Target, 4a-hydroxytetrahydrobiopterin dehydratase from Pseudomonadota: MAIEKLNQIEVDGWECRKLPPQLTRRFDFGSYSQTRSFLDDLADLSEAIGNYPNLHFAKEFVTVTISAADDGPLQESEVEFATQVNDLAAKYS

Starting minibinder: NNPENIIRIRVELPGGITVEIVLDKRTVEVTFTRRRKSPFGSKRAGRRIRRFMMVAIQLLYAD

Modelled complex:
Amino acid sequence: MAIEKLNQIEVDGWECRKLPPQLTRRFDFGSYSQTRSFLDDLADLSEAIGNYPNLHFAKEFVTVTISAADDGPLQESEVEFATQVNDLAAKYS
Amino acid sequence: NNPENIIRIRVELPGGITVEIVLDKRTVEVTFTRRRKSPFGSKRAGRRIRRFMMVAIQLLYAD
């Protein structure tokens, strides 16, 4: 039974949802330029990983929602992805 | 009176990827749906997805 492992997914600043399995976090930026640079970096990371998150954004924020590529359970790769997204956002304060 | 103006764009990309872009006043939502896993064309699809994201950003800055 894999349910116990899914219930213990923790990533700093991210909300873990179960139905469907997702990690979601909102990032706020001080300017359009920072938001755009973050989105550029996120596009590169998504391409490298092969997993494209859903995005909800405006000029000064981005909400990133990560799912498993096949809509299955979240795995360590999604946790790592979310952690790498945190690192990208930190570059822009 | 004009209700909410919502622009919806749906694009089918190689590799079974569907991109939906919804512009709702001051926000953009981008949804990626992959029907089939395919390494073939994923690099090309990635460049197209990045360009759609950049266009969506520019739409936010257009009046």

All structures and binding outcomes here are computed, not measured.

## Mutant 1: Phe32Trp/Leu60Trp

Phe32, on the binder's third strand, lies against target Tyr52 and forms a backbone hydrogen bond to Asn54. Leu60, on its first helix, rests on target Phe57, Ala58 and Lys59. Against the target, Phe32Trp/Leu60Trp makes for a worse predicted binder, so the starting design remains the running best. The mutant cannot be placed reliably. Tryptophan may be too bulky at either site or both.

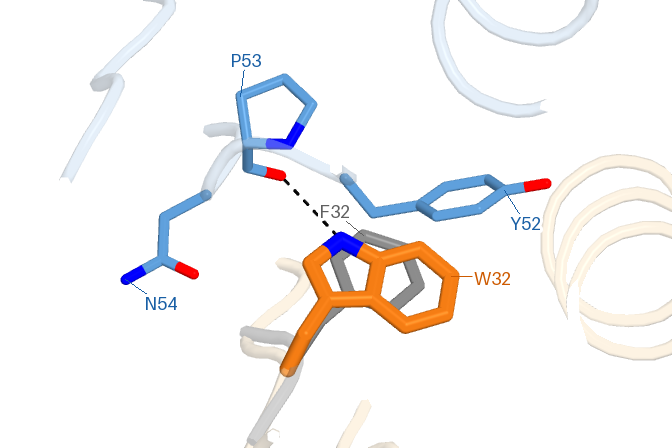
Phe32Trp beside target Tyr52, Pro53 and Asn54, with the old side chain gray, the new one orange and target residues blue. In every panel, a dashed line is a polar contact in that particular model; the text goes by what most predictions agree on, which may be fewer bonds.

## Mutant 2: Gly46Arg

Gly46, in the binder helix, only grazes target Glu47 and Tyr52. The predicted consequence of Gly46Arg is greatly strengthened binding, and this becomes the running best. The arginine hydrogen-bonds to the backbone of target Glu47 and Ala48 and lies along Glu47, Gly50 and Tyr52. It probably caps the end of the target helix, where exposed carbonyls welcome a positive donor. This apparently outweighs packing lost by binder Thr31 and Met53.

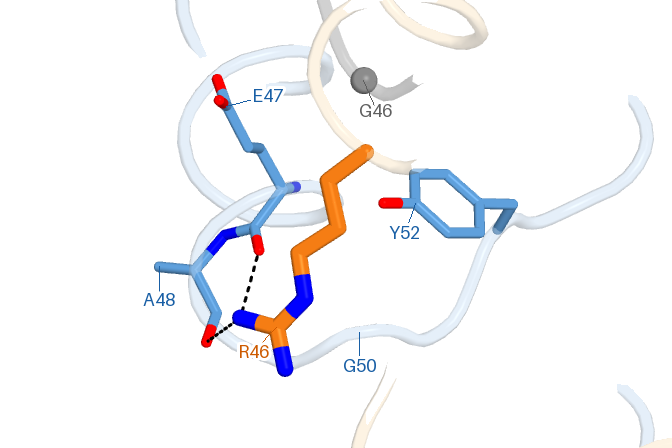
Gly46Arg with target Glu47, Ala48, Gly50 and Tyr52.

## Mutant 3: Tyr61Ala/Asp63Gln

The binder's helical Tyr61 leans on target Tyr32 and Lys59, while its terminal Asp63 has no steady partner. Tyr61Ala/Asp63Gln reads as a gain for modelled binding, and both substitutions are carried forward. The new residues only skim the target, but binder Met53 now meets target Leu42 and Leu55, and binder Arg50 replaces Arg46 in packing against target Tyr52. Shedding a bulky ring or a negative charge may let the helix settle better, though neither can be credited alone.

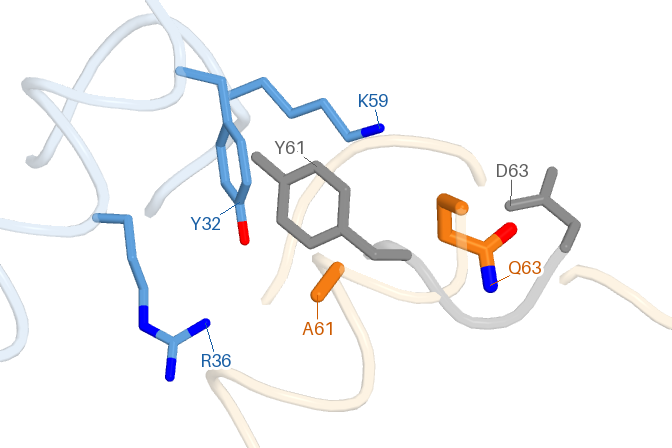
Tyr61Ala/Asp63Gln with target Tyr32, Arg36 and Lys59.

## Mutant 4: Phe40Glu/Met54Glu

Binder loop residue Phe40 brushes target Gly50, and Met54 in the binder helix lightly touches target Arg36, Asp40 and Ala43. The pair makes for a far worse binder in the prediction and is dropped. Binder Glu40 finds no stable contact. Glu54 forms a salt bridge with target Arg36 but sits near target Asp40, and binder Arg46 and Arg50 lose hydrogen bonds. Repulsion from this acidic target helix is plausible, although the two substitutions are not separated.

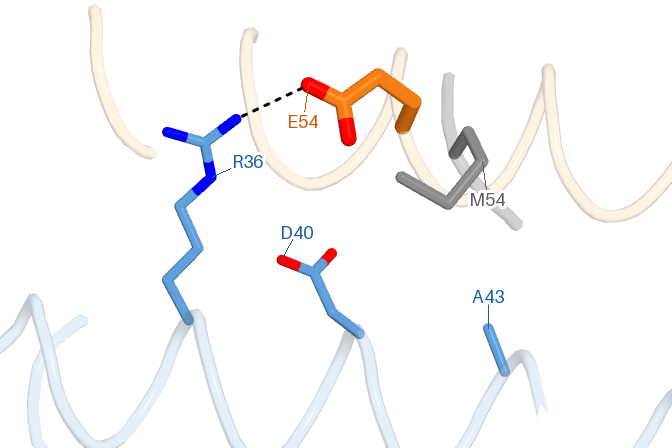
Met54Glu with target Arg36, Asp40 and Ala43.

## Mutant 5: Ile57Trp

Ile57, in the binder helix, sits against target Arg36 and Leu39. The computed consequence of Ile57Trp is weakened binding, so isoleucine stays. Tryptophan additionally reaches target Tyr32, Thr35 and Phe57, yet binder Arg46 loses its hydrogen bonds to target Glu47 and Ala48. The large ring may shift the helix, buying local contact at the expense of a distant anchor.

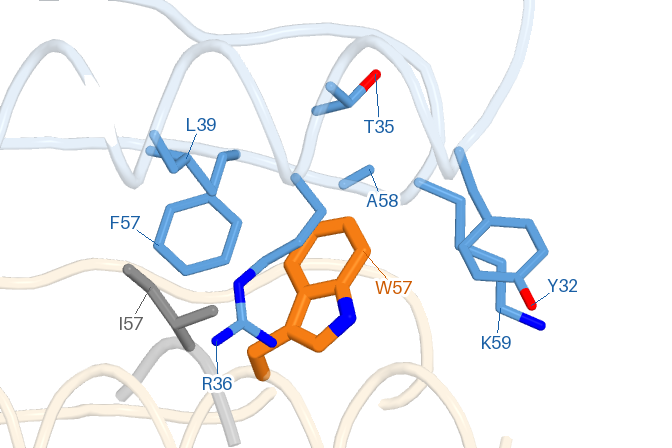
Ile57Trp with target residues including Tyr32, Thr35, Arg36, Leu39 and Phe57.

## Mutant 6: Val30Ser/Arg36Lys

On the binder's third strand, Val30 pairs backbone to backbone with target Leu55, while binder Arg36 has no lasting contact. Val30Ser/Arg36Lys amounts to a large loss for predicted binding and is discarded. No reliable bound arrangement emerges. Serine favors strands less than valine and may loosen the pairing, but an effect of the lysine cannot be excluded.

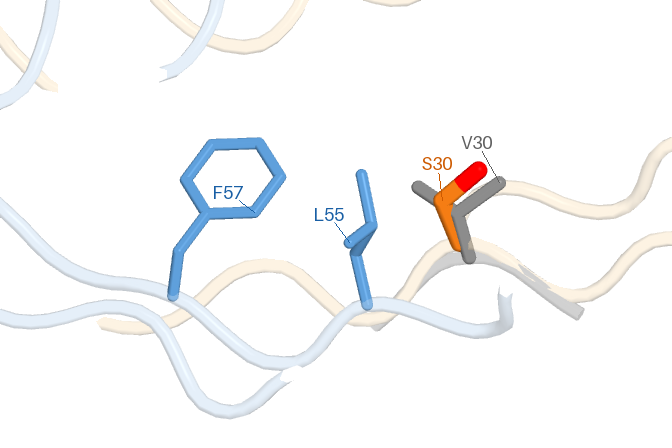
Val30Ser with target Leu55 and Phe57.

## Mutant 7: Arg46Met

Binder Arg46 hydrogen-bonds with target Glu47, Ala48 and Tyr52 and touches Gly50. Against the target, Arg46Met is expected to make a far worse binder, so arginine is kept. Methionine still covers target Glu47, Gly50 and Tyr52, but the hydrogen bonds vanish and binder Arg50 also loses contacts. This suggests that the site needs arginine's charged, hydrogen-bonding tip, and that length alone is insufficient.

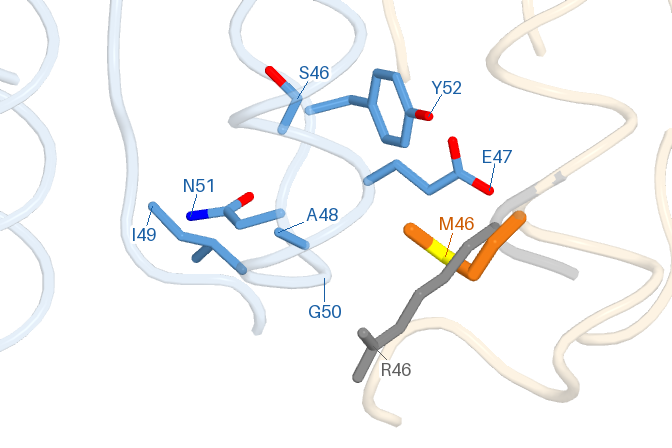
Arg46Met with the target stretch from Ser46 to Tyr52.

## Mutant 8: Pro39Arg

Pro39, in a binder loop, makes no consistent target contact. The modelled consequence of Pro39Arg is roughly preserved binding, and the running best stands. The arginine just reaches target Ile49 and Gly50, probably too loosely to matter.

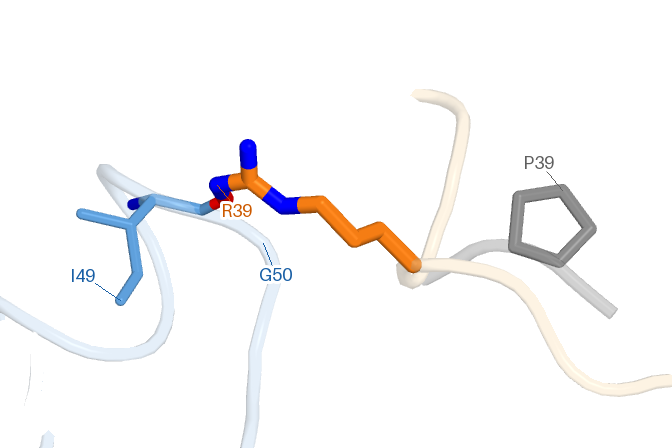
Pro39Arg with target Ile49 and Gly50.

## Mutant 9: Gly41Leu

Gly41, in the same binder loop, also lacks a steady partner. Gly41Leu looks like a non-event for predicted binding and is not kept. Leucine settles against target Gly50 and Tyr52, while binder Arg50 lets go of that tyrosine. The gains and losses may cancel.

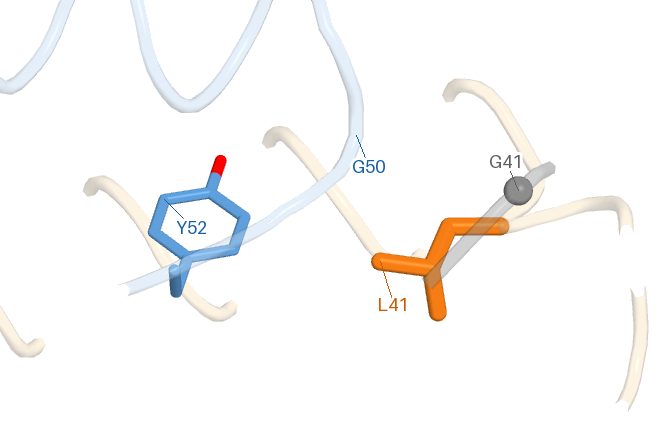
Gly41Leu with target Gly50 and Tyr52.

## Mutant 10: Phe32Ser

Binder Phe32 rests on target Tyr52 and Pro53, with a backbone hydrogen bond to Asn54. Phe32Ser makes for a far worse computed binder, so phenylalanine stays. Serine keeps the hydrogen bond but loses the packing, and binder Arg46, Arg50 and Met53 also give up contacts. The ring probably both covers the target loop and helps position the binder helix.

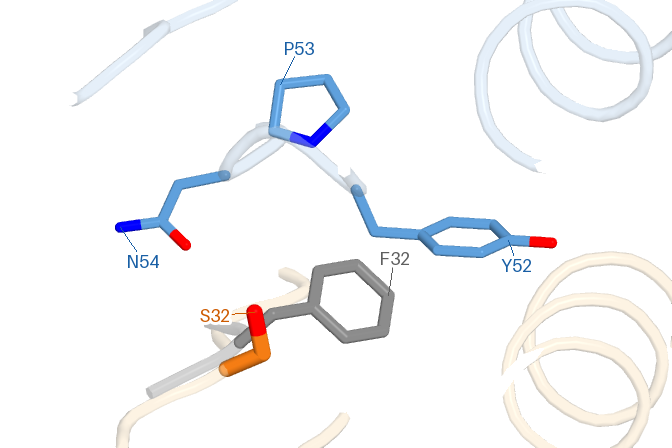
Phe32Ser with target Tyr52, Pro53 and Asn54.

## Mutant 11: Arg34Val

Arg34, on the binder's third strand, has only glancing contact with target Asn51 and Ala69. The predicted consequence of Arg34Val is much stronger binding, making this the running best.

The strand pairing slides by two residues. Binder Val34 takes over the backbone hydrogen bond to target Asn54, binder Phe32 pairs with target Leu55, and binder Val30 replaces Val28 opposite target Phe57. Binder Glu29 gains a hydrogen bond to target His56 and contact with Phe61. Valine's branched, strand-favoring side chain may stabilize this register.

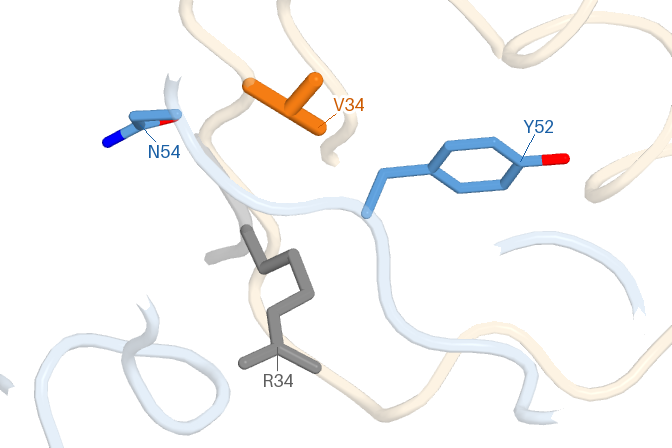
Arg34Val with target Tyr52 and Asn54, the old binder laid onto the new pose.

## Mutant 12: Arg36Pro

Binder Arg36 now hydrogen-bonds to target Asn51 and the backbones of Ser67 and Asp70, and touches Ala69. Arg36Pro makes for an essentially unchanged binder in the prediction and is not adopted. Proline holds no steady contact, but binder Lys37 engages target Asn54 and Ser67, and binder Thr33 also meets that asparagine. These neighbors may compensate.

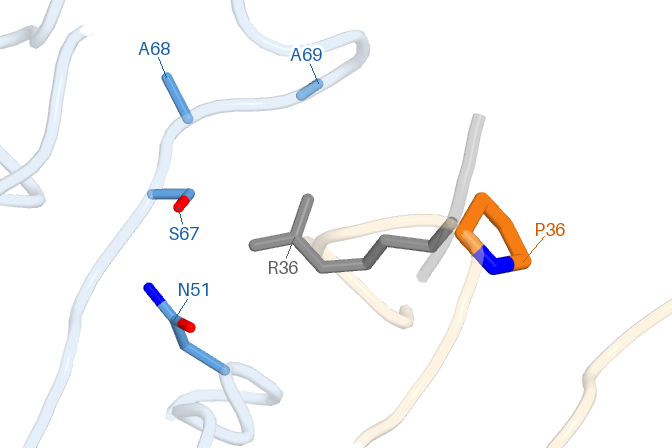
Arg36Pro with target Asn51, Ser67, Ala68 and Ala69.

## Mutant 13: Ala61Gly

Ala61, near the end of the binder helix, scarcely reaches target Tyr32 and Arg36. The expected consequence of Ala61Gly is preserved binding, and alanine stays. Glycine retains only faint contact with target Tyr32, so the methyl group probably contributes little.

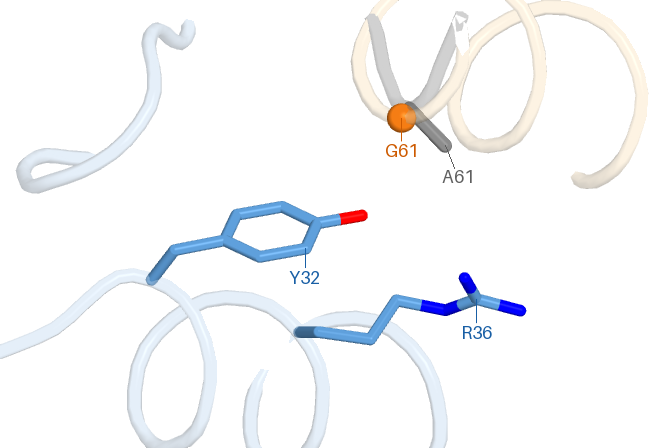
Ala61Gly with target Tyr32 and Arg36.

## Mutant 14: Met54Trp

Binder Met54 skims target Arg36, Asp40 and Ala43. Met54Trp comes out as a non-event for computed binding, leaving the running best in place. Tryptophan finds no stable partner and presumably points away from the interface. Small contact gains and losses elsewhere seem to balance.

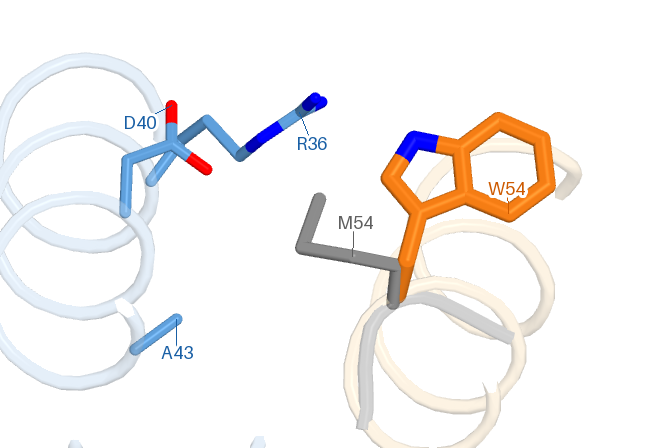
Met54Trp with target Arg36, Asp40 and Ala43.

## Mutant 15: Arg50Lys/Met54Trp

In the binder helix, Arg50 forms salt bridges with target Asp44 and Glu47 and lies against Ala43 and Tyr52, while binder Met54 is peripheral. The pair makes for a predicted binder of about equal strength and is not carried forward. Lysine keeps both salt bridges, and tryptophan only brushes target Arg36. Either long, positive side chain appears to suit this acidic patch.

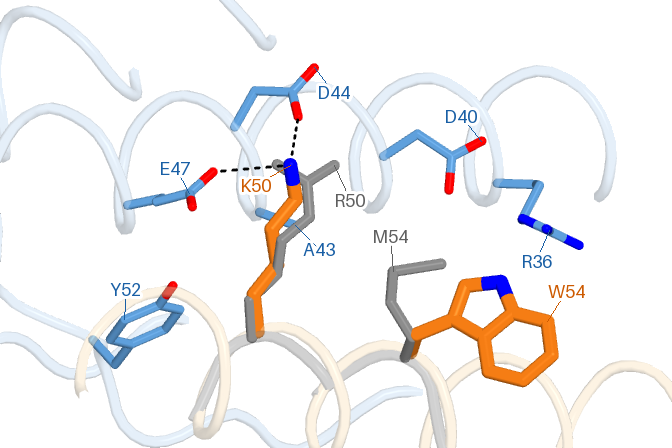
Arg50Lys/Met54Trp with target Arg36, Asp40, Ala43, Asp44, Glu47 and Tyr52.

## Mutant 16: Phe40Tyr

Binder loop residue Phe40 now lies over target Gly50, Asn51 and Tyr52. Phe40Tyr registers as a non-event for modelled binding, and phenylalanine is retained. Tyrosine makes no steady contact, which suggests that this loop packing is dispensable.

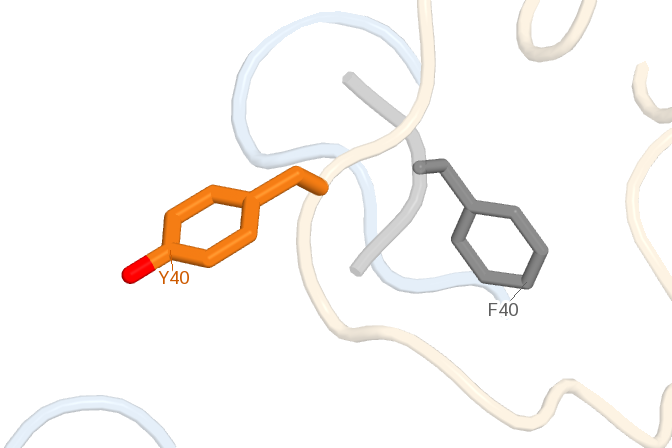
Phe40Tyr, the old binder laid onto the new pose, with no target residue near enough to draw.

## The overall best

The top-ranked variant carries Arg34Val/Gly46Arg/Tyr61Ala/Asp63Gln. It has a confidently modelled interface and is predicted to bind far better than the start.

Its sequence: NNPENIIRIRVELPGGITVEIVLDKRTVEVTFTVRRKSPFGSKRARRRIRRFMMVAIQLLAAQ

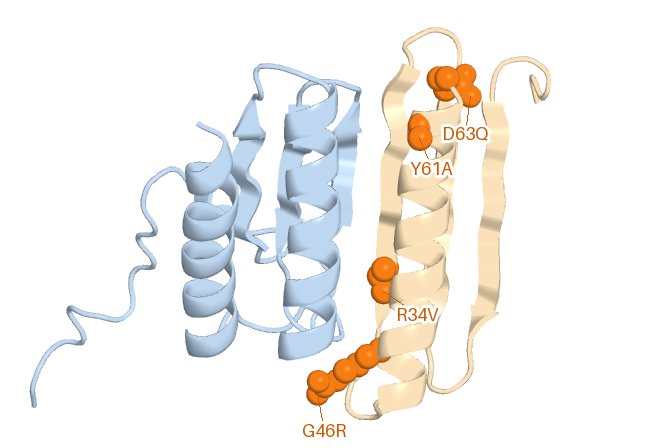
The final complex, with the target pale blue, the binder pale orange and the substituted side chains as orange spheres.

## What this target wants

The predictions favor a binder strand paired along target Asn54 to Phe57, with valine at binder positions 30 and 34, phenylalanine at 32, and Glu29 reaching target His56. On the binder helix, they favor arginine at 46 to bond with the backbone of target Glu47 and Ala48, and arginine or lysine at 50 facing target Asp44 and Glu47. Binder Met53, Ile57 and Leu60 supply hydrophobic cover for target Leu39, Leu42, Leu55 and Phe57, and a small residue suffices at binder position 61.

The predictions disfavor removing the ring at binder position 32, losing the hydrogen-bonding tip at 46, or placing tryptophan at 57. Phe32Trp/Leu60Trp, Phe40Glu/Met54Glu and Val30Ser/Arg36Lys are also disfavored, though only tested as pairs. The single substitutions tried at binder positions 36, 39, 40, 41 and 54 change predicted binding little.